# Refining an antibody Fv against yeast EGO2

The target is EGO2, a small protein from Saccharomyces cerevisiae. The site spans several β-strands and adjoining loops, mixing aromatic and aliphatic side chains with polar and charged ones.

Target sequence: MEAEKQSDIKGTIAFDTHGNVIESTGVGSQRIEDIGDLSKVTLDAEGFAQVQGDSLLVHLYKRNDITLAVYTSAQ

Starting Fv: VH: EVQLVQSGAEVKKPGSSVKVSCKASGYTFSGHLISWVRQAPGQGLEWMGEIVPPFKITYYAQKFQGRVTITADESTSTAYMELSSLRSEDTAVYYCARDSLEDDEGFDYWGQGTLVTVSS VL: NFMLTQPHSVSESPGKTVTISCTRSSGSIRIGYYQWYQQRPGSAPTTVIYRNDERPSGVPDRFSGSIDSSSNSASLTISGLKTEDEADYYCQSWNVSYLEDVFGGGTKLTVL

Structure prediction before any mutation:
Amino acid sequence: MEAEKQSDIKGTIAFDTHGNVIESTGVGSQRIEDIGDLSKVTLDAEGFAQVQGDSLLVHLYKRNDITLAVYTSAQ
Amino acid sequence: EVQLVQSGAEVKKPGSSVKVSCKASGYTFSGHLISWVRQAPGQGLEWMGEIVPPFKITYYAQKFQGRVTITADESTSTAYMELSSLRSEDTAVYYCARDSLEDDEGFDYWGQGTLVTVSS
Amino acid sequence: NFMLTQPHSVSESPGKTVTISCTRSSGSIRIGYYQWYQQRPGSAPTTVIYRNDERPSGVPDRFSGSIDSSSNSASLTISGLKTEDEADYYCQSWNVSYLEDVFGGGTKLTVL
């Protein structure tokens, strides 16, 4: 297998269980409308999910009852 | 039984780098965050950064940005912290700690600590 | 970017009750959850309180936690103090705005 590279973060959205934005950074601030779809994504058994877009990959996990969407470059 | 076992103590010269390992066992490695926390002699706990192993996403405390690199190898269930450009004030015990996102219990398990001494 | 401020030291007699404060400098104490760690000399920290007021298995019920919005602080309360409670205590929370974990400065508890 090829050596794994760390993803670089392009932006983030943090939102609560009601879909209210707590914080956003970078490209996440221009993508607040994604929350509607992202809130419907089912996290896997380990508490994670990925959503592939055209130019961005979104990593989802929950911490402290806050959903964190982390936008990175698409592979 | 959850365990985090760290590599042994190191003595380093100023300007060099150190890489500390943290081997996890007893749980699903990819289901938890690993943080690195240091403690200088007689001082408090200082969070350095963390990694989300399945995504390889890292977050670093601003103080250490540019000097610290945190990585993980899922195949060996091992996290690493590398601190570069070492100075005498980097002398500390370095801990890895697990955060269970599913249980949301904060840092529920800690490694035994690794003493790094930076001296000329 | 917030700080968690704890008293440097507290002391109290065996059998008495002590409360250690952890004051958040900015933003609401109600954002995120607060943990408390006990650290004895030469040992790694261990959790005594998580999610503001919950105890891990094996932690005696004389340890309790709370948060208070009016003072913007978290508190660790230890009742029925025992000599083995003598340790350093740290509060901690996650800062969602910067994606960083924040520790308080630590409190040395002396049981006299």

Binder residues carry H: for the heavy chain or L: for the light, and target residues have no prefix. Numbering is sequential along each chain, not by an antibody scheme. Each design is made from, and compared with, the best so far, called the template. All structures and binding effects are computed, and only experiment could confirm them.

## Design 1

The L:G32->T variant is predicted to bind more tightly than the starting Fv. Glycine in CDR-L1 only grazes N64, whereas threonine packs against it, probably filling out this edge of the interface. CDR-L3 also picks up contacts with I22 and L68. This becomes the template.

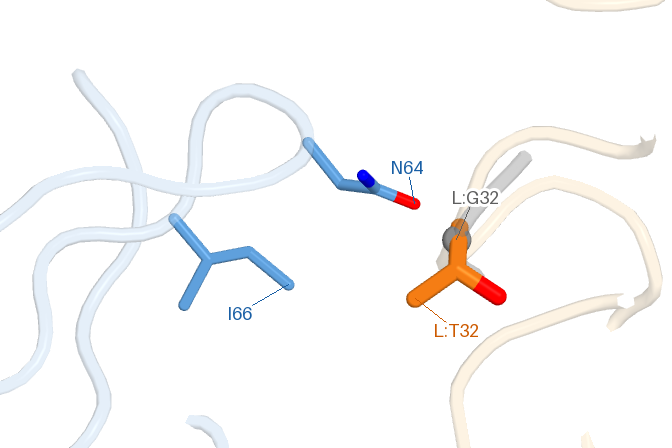
L:G32->T beside N64 and I66, with the old side chain gray, the new one orange and target residues blue. Here and below, any dashes link polar atoms that lie close in one sampled model; some don't hold up in repeat predictions, and the text doesn't count them.

## Design 2

Carrying H:I57->S, the modelled complex appears far less stable than the template. The CDR-H2 isoleucine lies against I9, H59 and V70. Serine gives up this packing and makes a backbone hydrogen bond to S7, apparently poor compensation for uncovering a largely hydrophobic patch. Isoleucine stays.

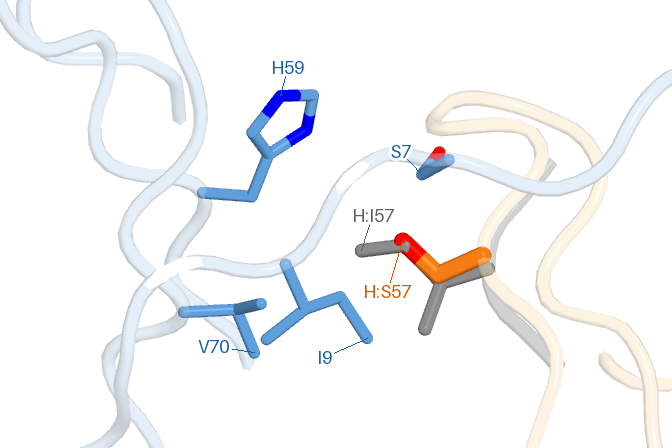
H:I57->S with S7, I9, H59 and V70.

## Design 3

With H:F55->S and H:Y59->I, predicted affinity is diminished. In CDR-H2, the phenylalanine spans F48, Q50, H59 and Y61, while serine reaches only H59. Isoleucine cannot replace the tyrosine's hydrogen bond to Y61, and the Fv shifts on the target. Either loss could be responsible, and neither edit is kept.

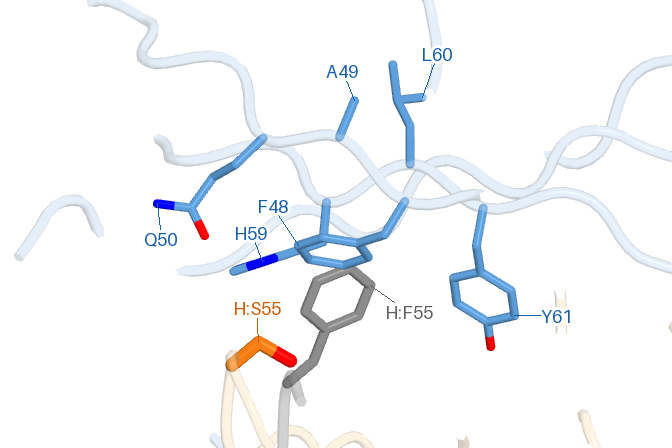
H:F55->S with F48, Q50, H59 and Y61.

## Design 4

After H:T28->R and H:P54->V, modelled binding moves upward. Threonine in CDR-H1 hardly reaches E46, but the longer, positive arginine lies against it and forms a salt bridge. Valine in CDR-H2 contacts F48, as proline does. The salt bridge is an appealing explanation, but the edits are not separated. Both enter the template.

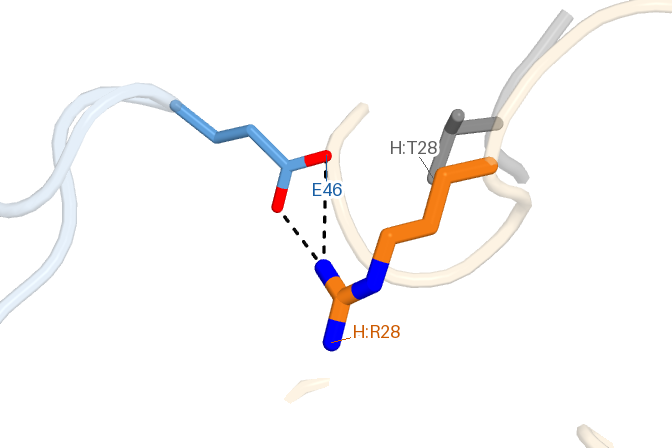
H:T28->R beside E46.

## Design 5

The combination of H:L101->F, H:D104->T and L:T32->Y is predicted to be strongly unfavorable for binding. Leucine in CDR-H3 touches F48, Y61 and R63; phenylalanine keeps only F48. H:T104 still hydrogen-bonds to N64, while L:Y32 leaves N64 for I22 and I66. The bulkier rings may fit poorly, though no single edit can be blamed. All are discarded.

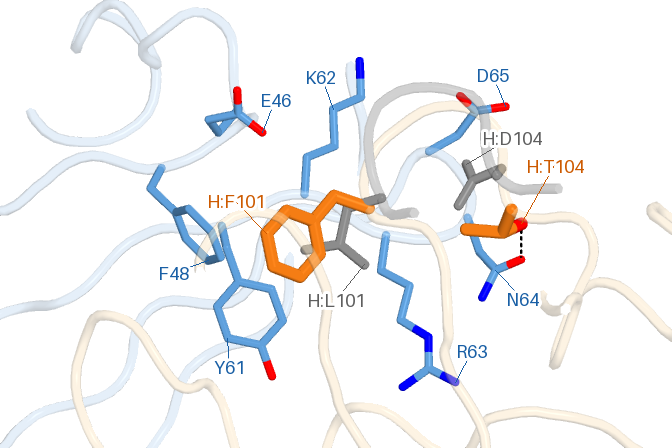
H:L101->F and H:D104->T with F48, Y61, R63 and N64.

## Design 6

From H:D99->E and L:D101->T, essentially no effect on affinity is expected. Both aspartates, in CDR-H3 and CDR-L3, form salt bridges with R63. Glutamate preserves one and threonine gives up the other, so the remaining acids may be enough for this arginine. The template stands.

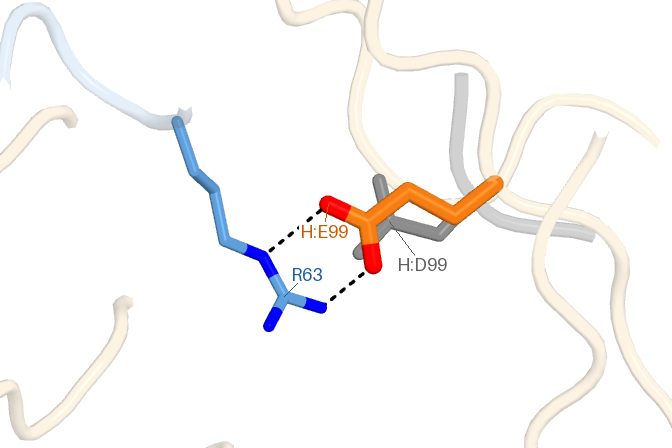
H:D99->E beside R63.

## Design 7

The variant with H:S30->L, H:K56->D and H:I57->L is predicted to bind more tightly than the template. H:30, in CDR-H1, only brushes F48 either way. Aspartate loses the lysine's salt bridge to E4 and backbone hydrogen bond with S7, while H:L57 covers the same I9, H59 and V70 as isoleucine. The contacts do not explain the gain. All three edits carry forward.

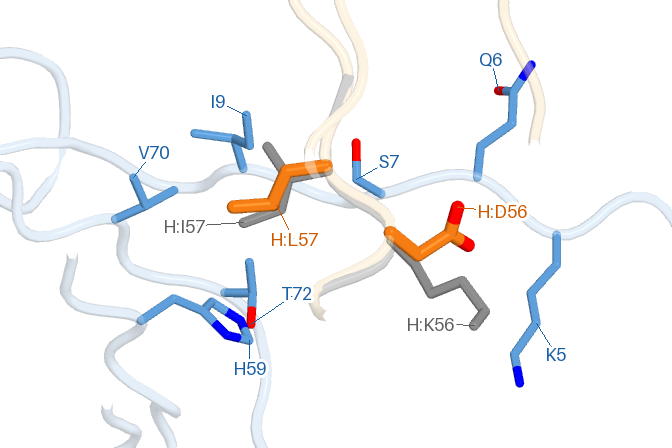
H:I57->L and H:K56->D with K5, S7, I9, H59 and V70.

## Design 8

Carrying H:L33->A, H:L57->I and H:D99->E, the modelled complex appears about as stable as the template. Alanine loses the CDR-H1 leucine's contact with F48, while the conservative edits preserve the hydrophobic packing and the R63 salt bridge. Perhaps other residues cover F48 well enough. None is adopted.

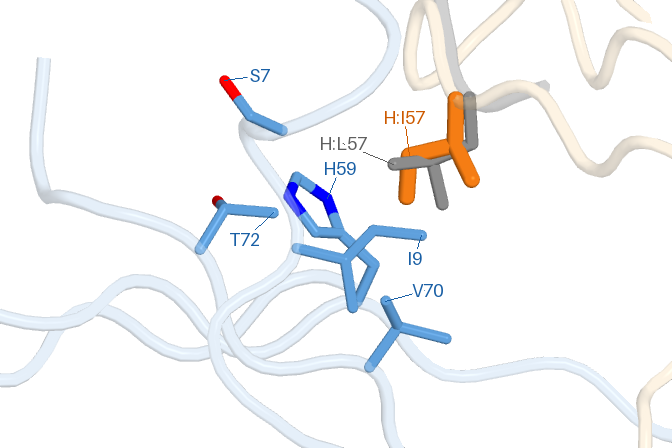
H:L57->I with I9, H59 and V70.

## Design 9

With H:F55->Q, H:L101->W and L:S97->K, predicted affinity is greatly diminished. Glutamine retains F48 and H59 but loses the ring's contacts with A49, Q50, L60 and Y61. Tryptophan trades F48 for K62. In CDR-L3, lysine loses the serine's hydrogen bond to E23 without forming a salt bridge. Poorer coverage of the aromatic patch is a plausible cause, and the template stays.

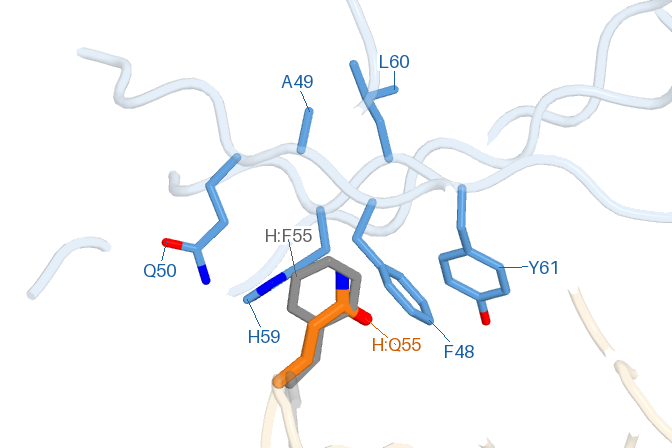
H:F55->Q with F48, A49, Q50, H59, L60 and Y61.

## Design 10

After H:S100->Y and L:D101->T, modelled binding moves slightly downward. Neither serine nor tyrosine in CDR-H3 makes lasting contact with the target, and threonine again removes a salt bridge to R63. H:L101 also slips off F48. Either loss might account for the small cost, and both edits are dropped.

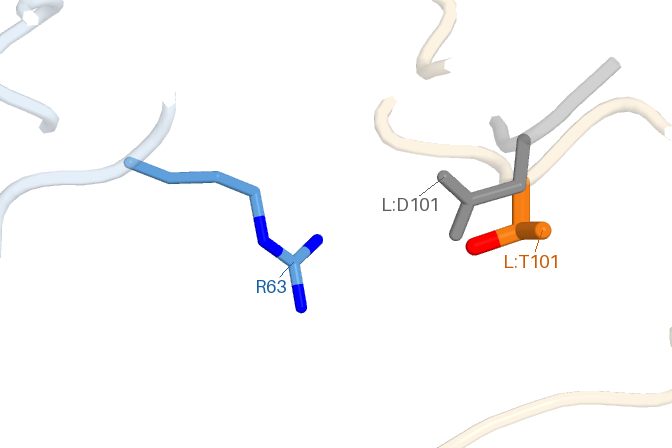
L:D101->T beside R63.

## Design 11

Together, H:L101->M, H:D104->H and L:V96->I are predicted to be roughly neutral for binding. Flexible methionine keeps leucine's contacts with both F48 and Y61, which may be why it is tolerated. Histidine loses the aspartate's hydrogen bonds to N64 but removes a negative charge near D65, possibly an even trade. Isoleucine keeps I66 and adds E23. The template is unchanged.

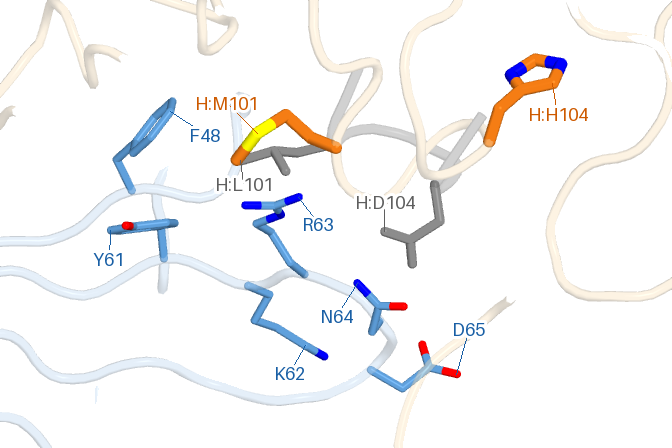
H:L101->M and H:D104->H with F48, Y61, N64 and D65.

## Design 12

The expected effect of H:V54->P, H:D56->K and L:T32->G on affinity is detrimental. All three restore starting residues. Proline still meets F48 and lysine regains E4, but glycine gives up the packing against N64, and H:R28 loses its salt bridge to E46. The glycine likely contributes, given design 1. The reversions are rejected.

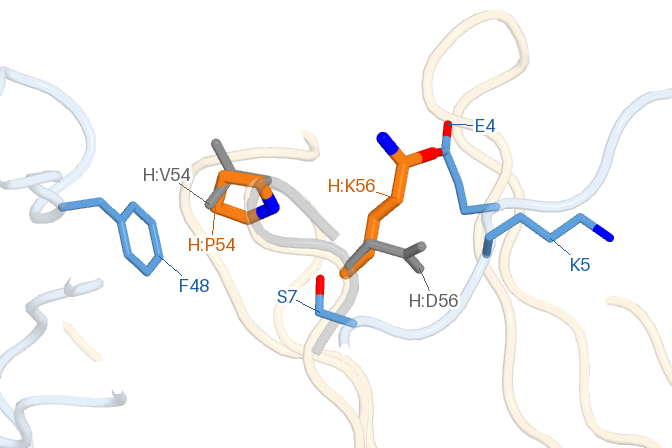
H:D56->K and H:V54->P with E4, K5, S7 and F48.

## Design 13

The H:L57->I variant is predicted to bind about as well as the template. Both isomers rest against I9, H59 and V70, so nonpolar bulk seems to matter more than branching. This suggests that the gain in design 7 owes more to its other edits. Leucine stays.

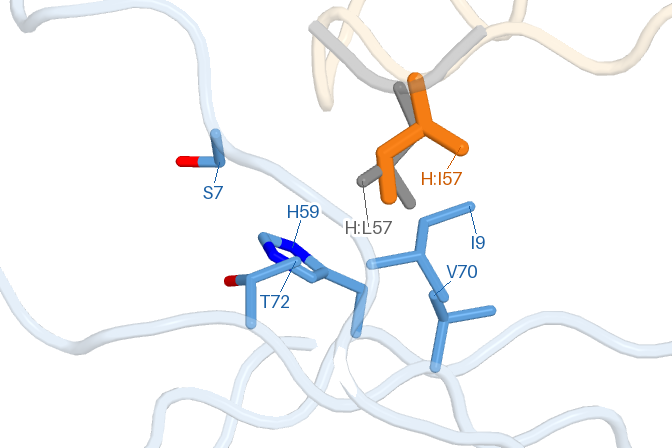
H:L57->I with I9, H59 and V70.

## Design 14

Carrying H:D99->E alone, the modelled complex appears about as stable as the template. Either acid pairs with R63, and the extra methylene seems to be accommodated without benefit. Aspartate is retained.

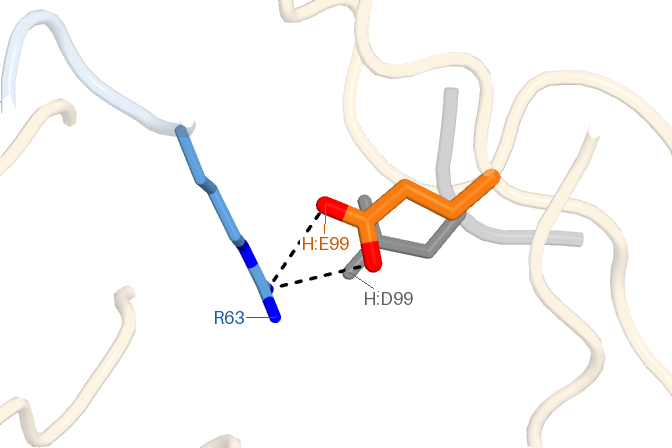
H:D99->E beside R63.

## Design 15

With H:H32->A and L:I31->L, predicted affinity is essentially retained. The CDR-H1 histidine has no persistent target contact, and alanine only skims F48. In CDR-L1, leucine exchanges glancing contacts with N64 and I66 for packing against I22. Both positions look peripheral, and neither edit is kept.

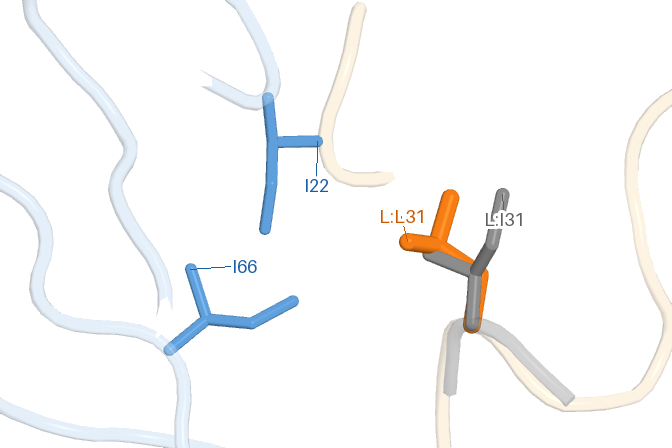
L:I31->L with I22 and I66.

## Design 16

After H:Y59->L, modelled binding moves downward. Tyrosine packs against I9 and Y61 and hydrogen-bonds to the latter, while leucine scarcely reaches either. Consistent with the isoleucine in design 3, an aliphatic side chain seems unable to replace the ring's reach and its hydroxyl. Tyrosine stays.

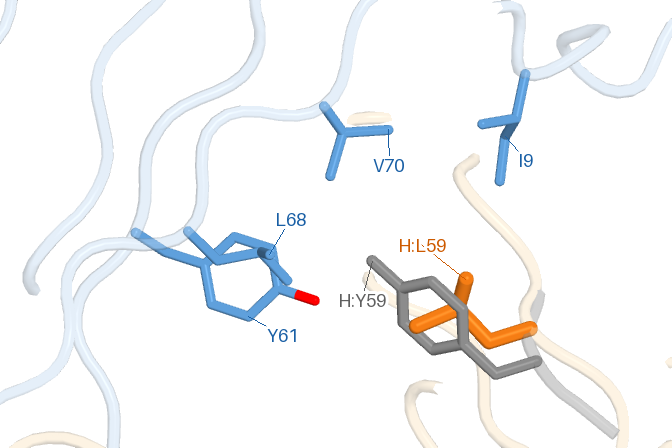
H:Y59->L with I9, Y61, L68 and V70.

## Design 17

The set H:D99->E, L:Y34->V and L:E100->A is predicted to be about neutral for binding. Glutamate maintains the R63 salt bridge. Neither light-chain position engages the target steadily before or after, which probably explains why smaller side chains are tolerated. The template stands.

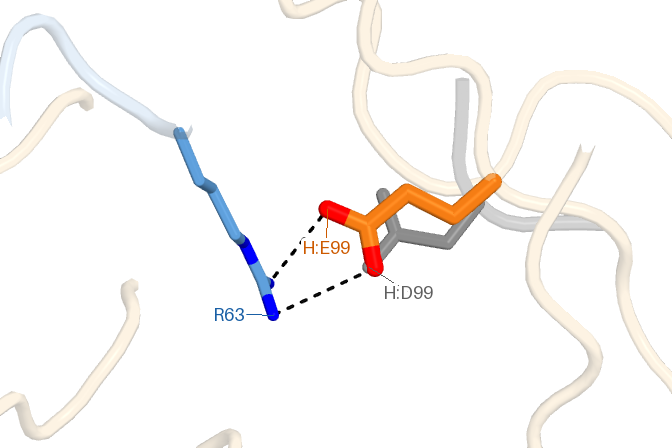
H:D99->E beside R63.

## Design 18

From H:D99->E with L:I31->L, no appreciable effect on affinity is expected. The R63 salt bridge persists, and leucine again reaches I22 where isoleucine only brushes N64 and I66. This agrees with designs 14 and 15, and neither edit is adopted.

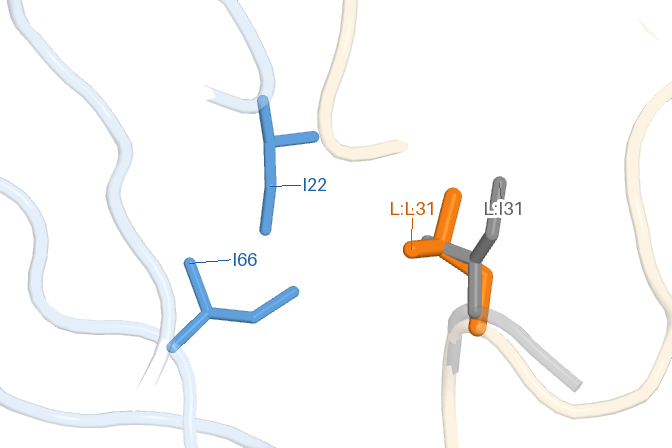
L:I31->L with I22 and I66.

## The resulting Fv

The best overall is design 7, predicted to bind far better than the start, with a confidently modelled interface. It carries H:T28->R, H:S30->L, H:P54->V, H:K56->D, H:I57->L and L:G32->T.

Final sequence: VH: EVQLVQSGAEVKKPGSSVKVSCKASGYRFLGHLISWVRQAPGQGLEWMGEIVPVFDLTYYAQKFQGRVTITADESTSTAYMELSSLRSEDTAVYYCARDSLEDDEGFDYWGQGTLVTVSS VL: NFMLTQPHSVSESPGKTVTISCTRSSGSIRITYYQWYQQRPGSAPTTVIYRNDERPSGVPDRFSGSIDSSSNSASLTISGLKTEDEADYYCQSWNVSYLEDVFGGGTKLTVL

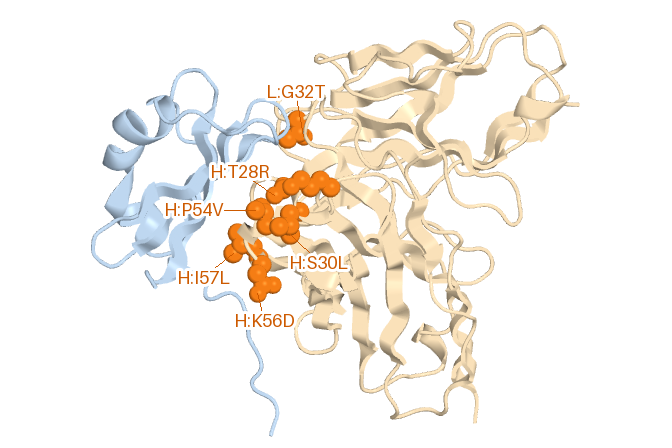
The final complex, with EGO2 pale blue, the Fv pale orange and side chains that differ from the start as orange spheres.

## What EGO2 wants from a binder

The predictions favor broad nonpolar coverage of the strands. The clearest preferences are leucine or isoleucine at H:57, over I9, H59 and V70, and tyrosine at H:59, hydrogen-bonded to Y61. Combined edits also point to phenylalanine at H:55 and to leucine or methionine at H:101, each touching both F48 and Y61.

Around this core, the models favor threonine over glycine at L:32, against N64. Arginine at H:28, facing E46, is favored together with valine at H:54. R63 is met by H:E50, H:D99 and L:D101; either acid serves at H:99, and designs lacking L:D101 lose little or no predicted affinity.

Above all, the predictions argue against serine at H:57, and also against an aliphatic replacement at H:59. Small or polar residues at H:55 and large aromatics at H:101 look worth avoiding too, although these appear only alongside other edits.